Target, a helix-turn-helix (HTH) domain from Coprococcus: MGANSKKREMRRYELKKHLIWVNSTSYRELKEKFDVCDKVIVGDLEYIEDVEGITLERKPGVGGYVRVAQSWRNRKCPMRPAEEMAMLTAYKKEEDPELKNIFLGILIEYCSPSSYENDI

Starting binder, a nanobody (VHH): QLQLVESGGGLVQAGGSMRLSCAASRNIDDYFMGWHRQAPGKQRELVAKIFGTYTDYADSVKGRFTISRDNTKNTVYLQMNSLKVEDTAVYYCAAAEPTGLFDYWGQGTQVTVSS

Folding the sequences together gives this model.
């Protein structure tokens, strides 16, 4: 796999983790975070929808947004408590940066707090 | 048992800045950390959250508030800039285990923004 292809794959993985983690973001925030142009972000978002199967809601322009659809978030099966603890333990012990980043992605996708709803 | 203690609240004029601190009784690397707030007569709302290097914010505070942490001090911070009267609330530090629920709470610190 070529160097440019590896960069694109890593950026797309980081973008996926970010989109799942945040409640909402914008094209401007994504361009700044990843230091890429509009065309690259649009291509990455298309990849995330088409290949990763994550439903996105988007509104272009000033005041626009990009976010993972609540319908997609609601369809995720939660990890069982023992699986969560095992994954957290593996993440804490892992010293290989690439593998640790993958464990972080799993924790974010399956174990992180939901969006900004009242918790009480 | 994880204990959280907030500090740094007080009175500040609109447009001003304030930094809240949340000291934890043990290492916080394993926890999703968050700041919540509750204004009089309103429901408590999540303001900001952090795990590792990942942060997120409520839309009402994006660009004005910054959550951060210092692992050597087991402390989470909320830097609040460009404060508005609407930011007046009791601010709570909270922690969640990987179940996705905030189960550990501090006692809160009052922030009052005057016009």

The site spans target W21, helical target residues including L88, K92, L104 and L107, and the target loop around C111 to Y116. All three binder CDRs touch it. The structures are modeled, so every effect on binding is a prediction, not a measurement.

Numbering is sequential along each chain and follows no antibody scheme. Residues belong to the binder unless marked as the target's. Each design is built on and compared with the template, the best design so far.

## Design 1: K49P+T99K

The binder with K49P+T99K should bind far less avidly than the template, which is kept. In CDR2, K49 hydrogen-bonds to the backbone of target W21 and P113, while T99 in CDR3 only grazes the target. No reliable pose emerges. Proline cannot make those bonds, but the effects of the two changes cannot be separated.

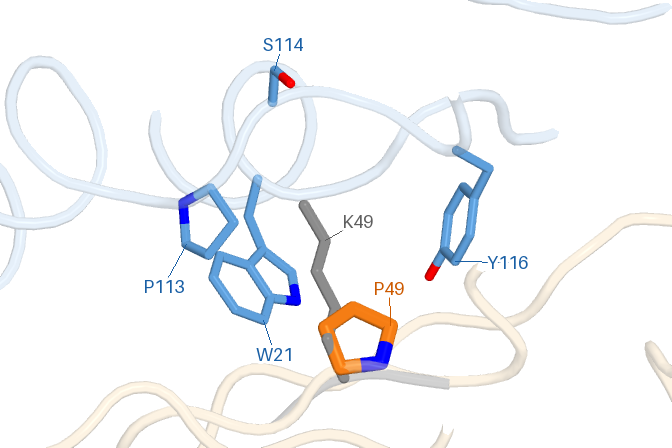
K49P laid onto the template's pose near target W21, P113 and Y116, with the old side chain gray, the new one orange and target residues blue. In every panel, a dashed line is a polar contact in that particular model; the text counts only contacts that most of the models share.

## Design 2: D56N

Due to D56N, the predicted interaction is reinforced, and this design becomes the template. In CDR2, D56 hydrogen-bonds to target Y116 and the backbone of target N23. The pose shifts, and neutral N56 bonds to the backbone of target I120 while staying against target V22. L46 and K49 also reach target I120, and T99 bonds to target E84. Losing a negative charge may ease the approach of the target's acidic tail.

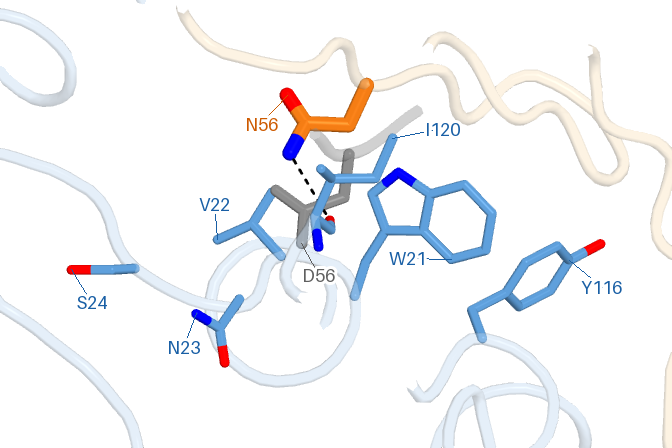
D56N with target V22, N23, Y116 and I120.

## Design 3: F51W

The F51W variant is predicted to bind far worse and is dropped. F51 in CDR2 nestles against target W21, L104 and L107. The variant has no dependable pose, perhaps because tryptophan is too large for this hydrophobic patch.

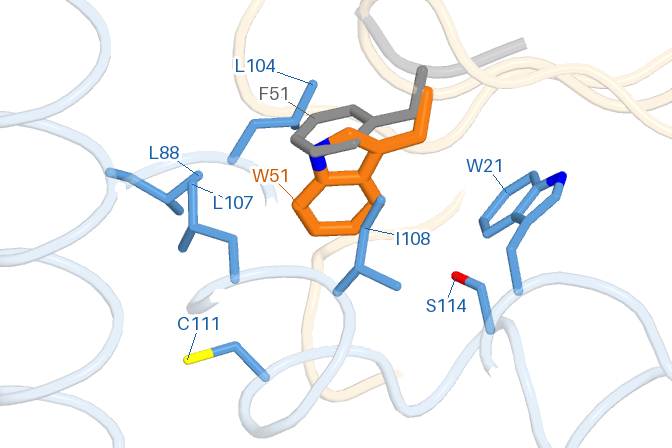
F51W with target W21, L104, L107 and I108.

## Design 4: D30F

The binder with D30F should bind far less avidly, so D30 stays. This CDR1 aspartate touches target L88 and forms a salt bridge with target K92. The variant cannot be placed with confidence, plausibly because phenylalanine cannot replace the charge pair.

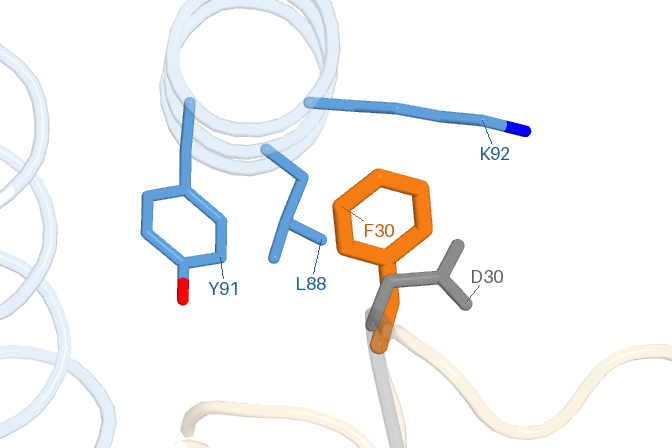
D30F with target L88, Y91 and K92.

## Design 5: K49F

Due to K49F, the modeled interaction is severely undermined, and the template stands. K49 lies along target W21, Y116 and I120 and bonds to the backbone of target W21. No clear pose results. As with proline, the missing amine may matter.

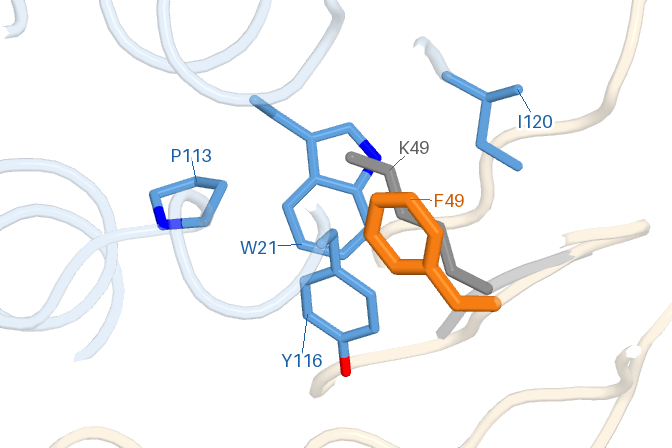
K49F laid onto the template's pose near target W21, Y116 and I120.

## Design 6: L101G

The L101G variant is expected to bind about as well and is not carried forward. L101 in CDR3 only brushes target S115 and E117, and glycine still brushes the latter. The leucine side chain seems to add little.

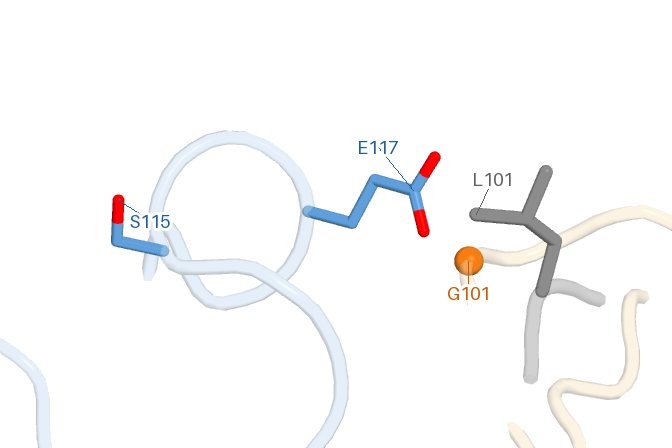
L101G with target S115 and E117.

## Design 7: D30Y+F32M

The binder with D30Y+F32M should bind far less avidly and is set aside. These CDR1 changes remove the charge paired with target K92 and the ring resting on target W21 and Y116. No trustworthy pose remains, and either loss could contribute.

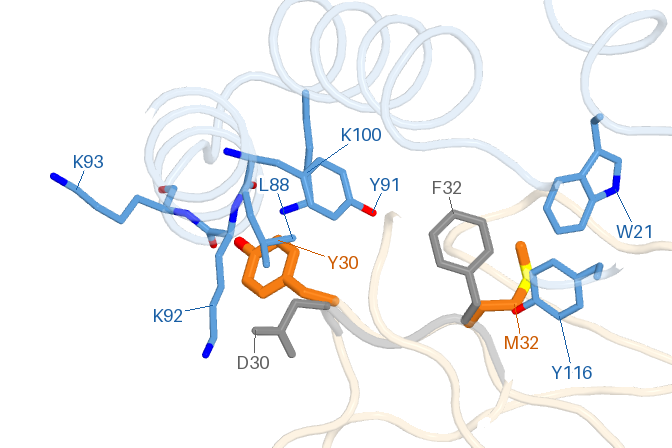
D30Y+F32M laid onto the template's pose near target W21, L88, K92 and Y116.

## Design 8: L101A

Due to L101A, the computed interaction is reinforced, making this the template. Leucine skims target S115 and E117, whereas alanine has no lasting contact. Elsewhere, K49 gains a salt bridge with target D119 and Y54 loses touch with target I108. The benefit looks indirect: alanine may trim bulk without loosening the loop as glycine would.

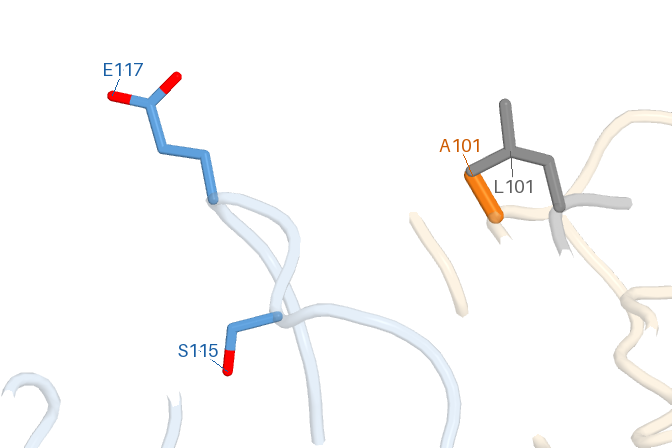
L101A with target S115 and E117.

## Design 9: P98I+T99H

The P98I+T99H variant is predicted to bind better and becomes the template. In CDR3, I98 meets target L88 and C111 as proline does. H99 keeps threonine's hydrogen bonds to target E84 and C111, touches target C77, and adds bonds to the backbone of target Y110 and, through its own backbone, to target S114. The new contacts center on H99, but neither change is tested alone.

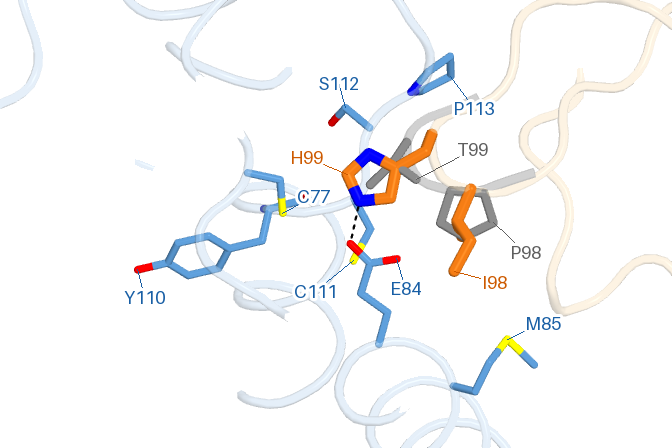
P98I+T99H with target C77, E84, Y110 and C111.

## Design 10: H99F

The binder with H99F should bind far less avidly, so H99 stays. Phenylalanine offers a ring but lacks the nitrogens that bond to target E84 and the backbone of target Y110. That may be why the variant finds no convincing pose.

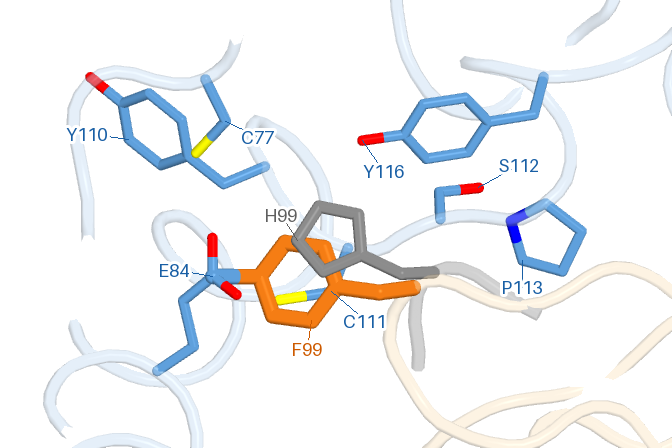
H99F with target C77, E84, Y110 and C111.

## Design 11: F32V+H99T

Due to F32V+H99T, the predicted interaction is greatly undermined, and neither change is kept. F32 covers target W21, S112 and P113, while valine reaches only the first. T99 still touches target E84 and C111 but makes none of histidine's hydrogen bonds. The pose shifts, and K49 loses its hydrogen bond and salt bridge. Both changes may contribute.

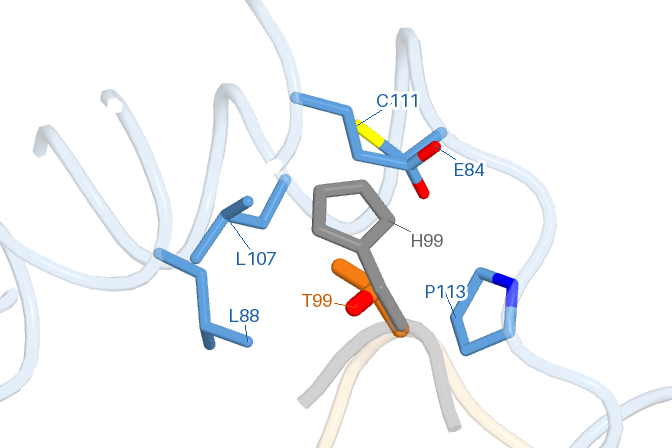
H99T, with the old binder laid onto the new pose, near target E84, L88 and C111.

## Design 12: I50P

The I50P variant is expected to bind far worse and is discarded. I50 in CDR2 hardly reaches target W21, so contacts do not explain the result, and the variant's pose is uncertain. Proline may distort the backbone between K49 and F51.

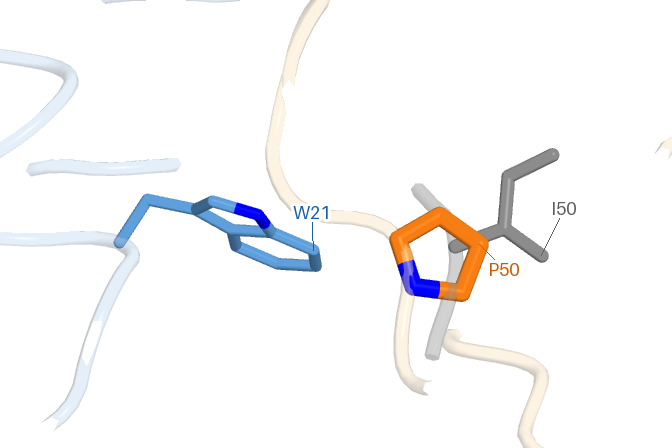
I50P laid onto the template's pose near target W21.

## Design 13: I98W+F102V

The binder with I98W+F102V should bind far less avidly, leaving the template unchanged. In CDR3, I98 rests on target L88 and C111, and F102 on target Y116. With no reliable pose, crowding at 98 and the loss of a ring at 102 are both possible causes.

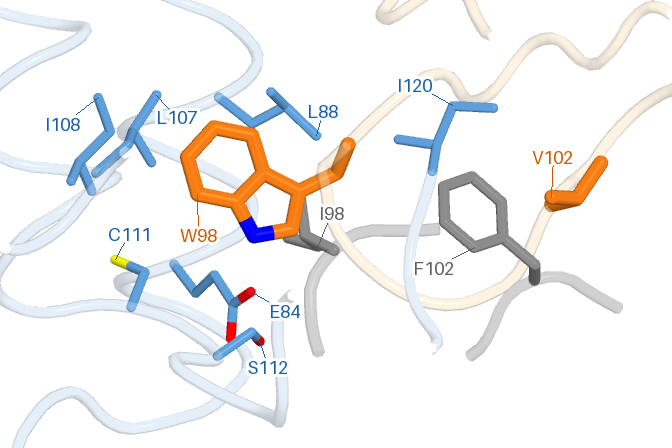
I98W+F102V with target L88, L107, C111 and I120.

## Design 14: F51V

Due to F51V, the modeled interaction is sharply undermined, so F51 stays. Valine keeps contact with target W21 and L104 but loses target L107 and I108. The pose shifts, and F32 leaves target S112 and P113. Together with F51W, this suggests a patch sized for phenylalanine.

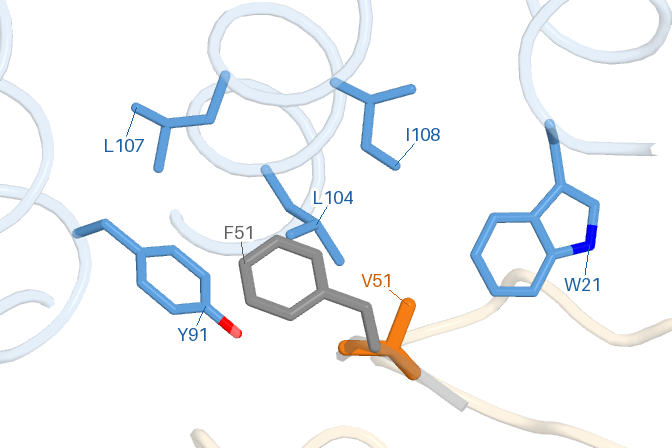
F51V with target W21, L104, L107 and I108.

## Design 15: Y54N

The Y54N variant is predicted to bind worse and is not kept. Y54 in CDR2 hydrogen-bonds to target K17 and lies against target W21, L104 and I108. Asparagine retains only target W21 and I108, probably being too short to span the rest.

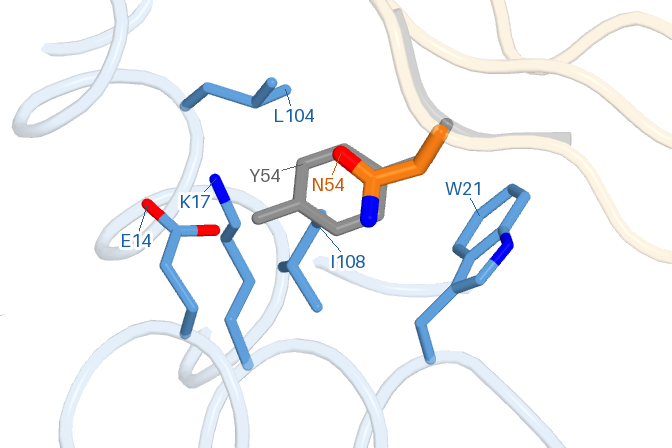
Y54N with target K17, W21, L104 and I108.

## Design 16: I98G

The binder with I98G should bind far less avidly, so I98 remains. Glycine only skims target L88 and C111, where isoleucine sits snugly. Despite new contacts elsewhere, D30 loses its salt bridge with target K92. Lost hydrophobic bulk and a looser loop are likely causes.

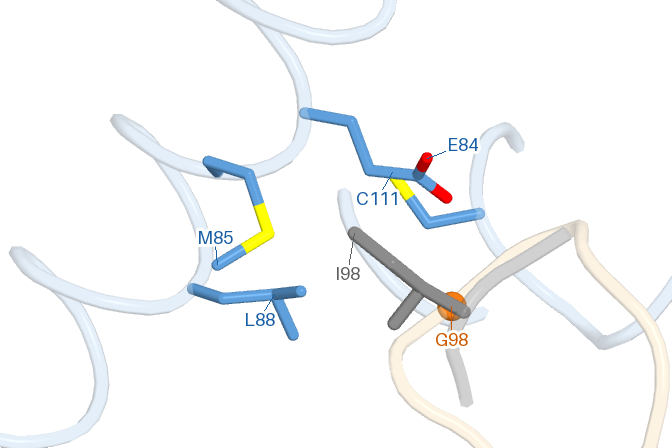
I98G with target E84, M85, L88 and C111.

## Design 17: A96G

Due to A96G, the computed interaction is undermined, and the change is dropped. A96 in CDR3 lightly touches target P113, while glycine has no steady contact. K49 loses its salt bridge with target D119, and H99 its backbone bond with target C111, perhaps through added loop flexibility.

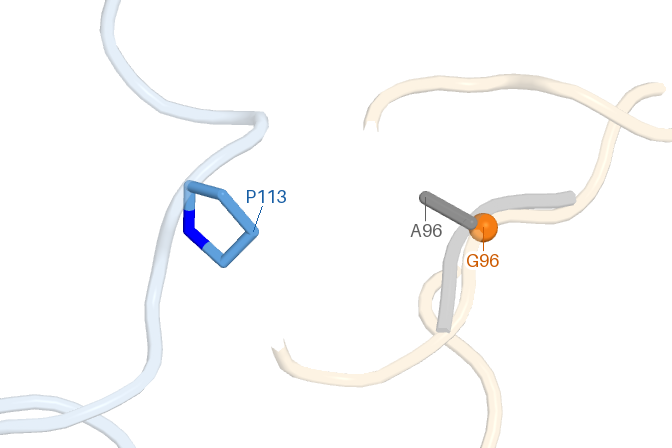
A96G with target P113.

## Design 18: Y54F+G100P

The Y54F+G100P variant is expected to bind far worse, and the template holds. Y54F removes the hydroxyl that bonds to target K17, while G100P constrains CDR3 where it brushes target P113 and S114. The pose is unresolved, and neither change can be singled out.

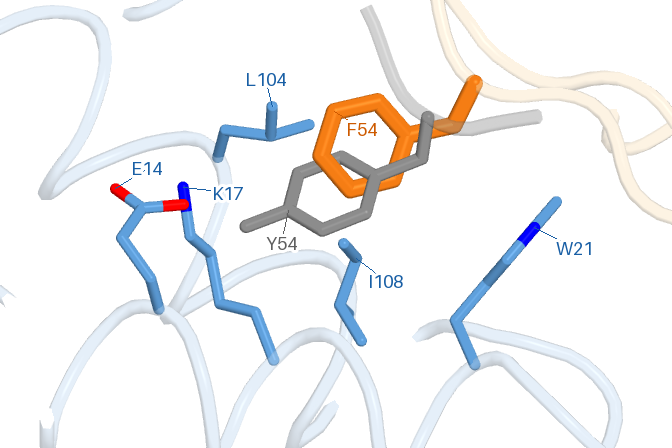
Y54F with target E14, K17, W21 and L104.

## Design 19: G100F

The binder with G100F should bind less avidly, so G100 stays. Glycine grazes target P113 and S114, phenylalanine grazes only the former, and K49 loses its salt bridge with target D119. The loop may need glycine's small size or backbone freedom.

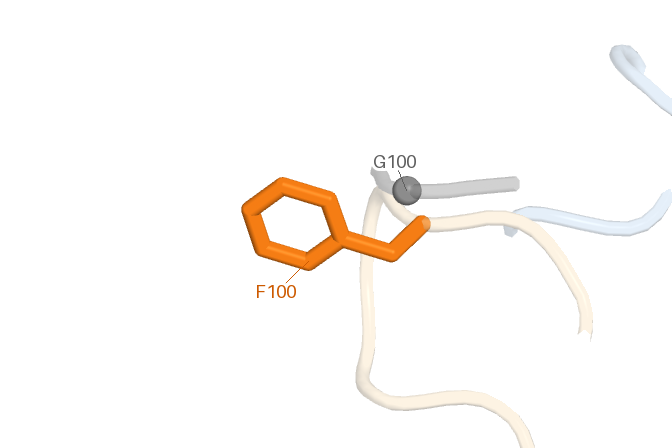
G100F, with no target residue close enough to draw.

## Overall best design

Design 9, carrying D56N+P98I+T99H+L101A, ranks highest. It is predicted to bind far better than the start, with moderate confidence in the modeled interface.

Its sequence: QLQLVESGGGLVQAGGSMRLSCAASRNIDDYFMGWHRQAPGKQRELVAKIFGTYTNYADSVKGRFTISRDNTKNTVYLQMNSLKVEDTAVYYCAAAEIHGAFDYWGQGTQVTVSS

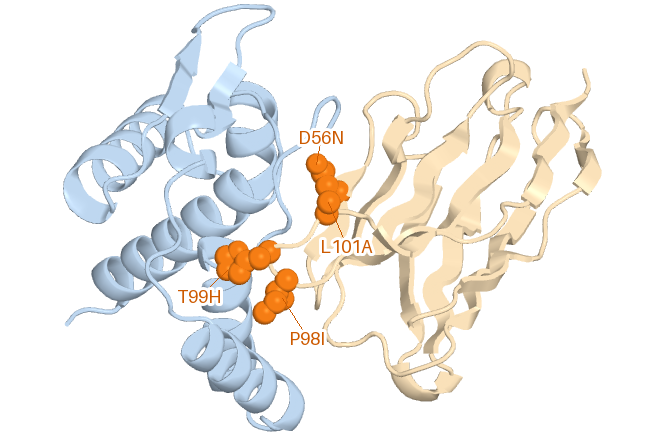
The whole final complex, with the target pale blue, the binder pale orange and side chains that differ from the start as orange spheres.

## What the target wants

The predictions favor closely fitted hydrophobic side chains: phenylalanine at 51 against target W21, L104, L107 and I108, tyrosine at 54 reaching on to target K17, and a medium-sized nonpolar residue at 98 against target L88 and C111. F32 and F102 add aromatic contacts, though neither is changed alone.

They also favor specific polar partners: an acid at 30 for target K92, lysine at 49 for target W21 and D119, neutral asparagine at 56 by target I120, and histidine at 99 for target E84 and Y110. Small residues suit the nearby CDR3 positions, with alanine at 96 and 101 and glycine at 100.

The predictions argue against replacing the polar groups at 30, 49 or 99 with phenylalanine, enlarging or shrinking 51, shortening 54, and placing proline at 50, glycine at 96 or 98, or bulk at 100.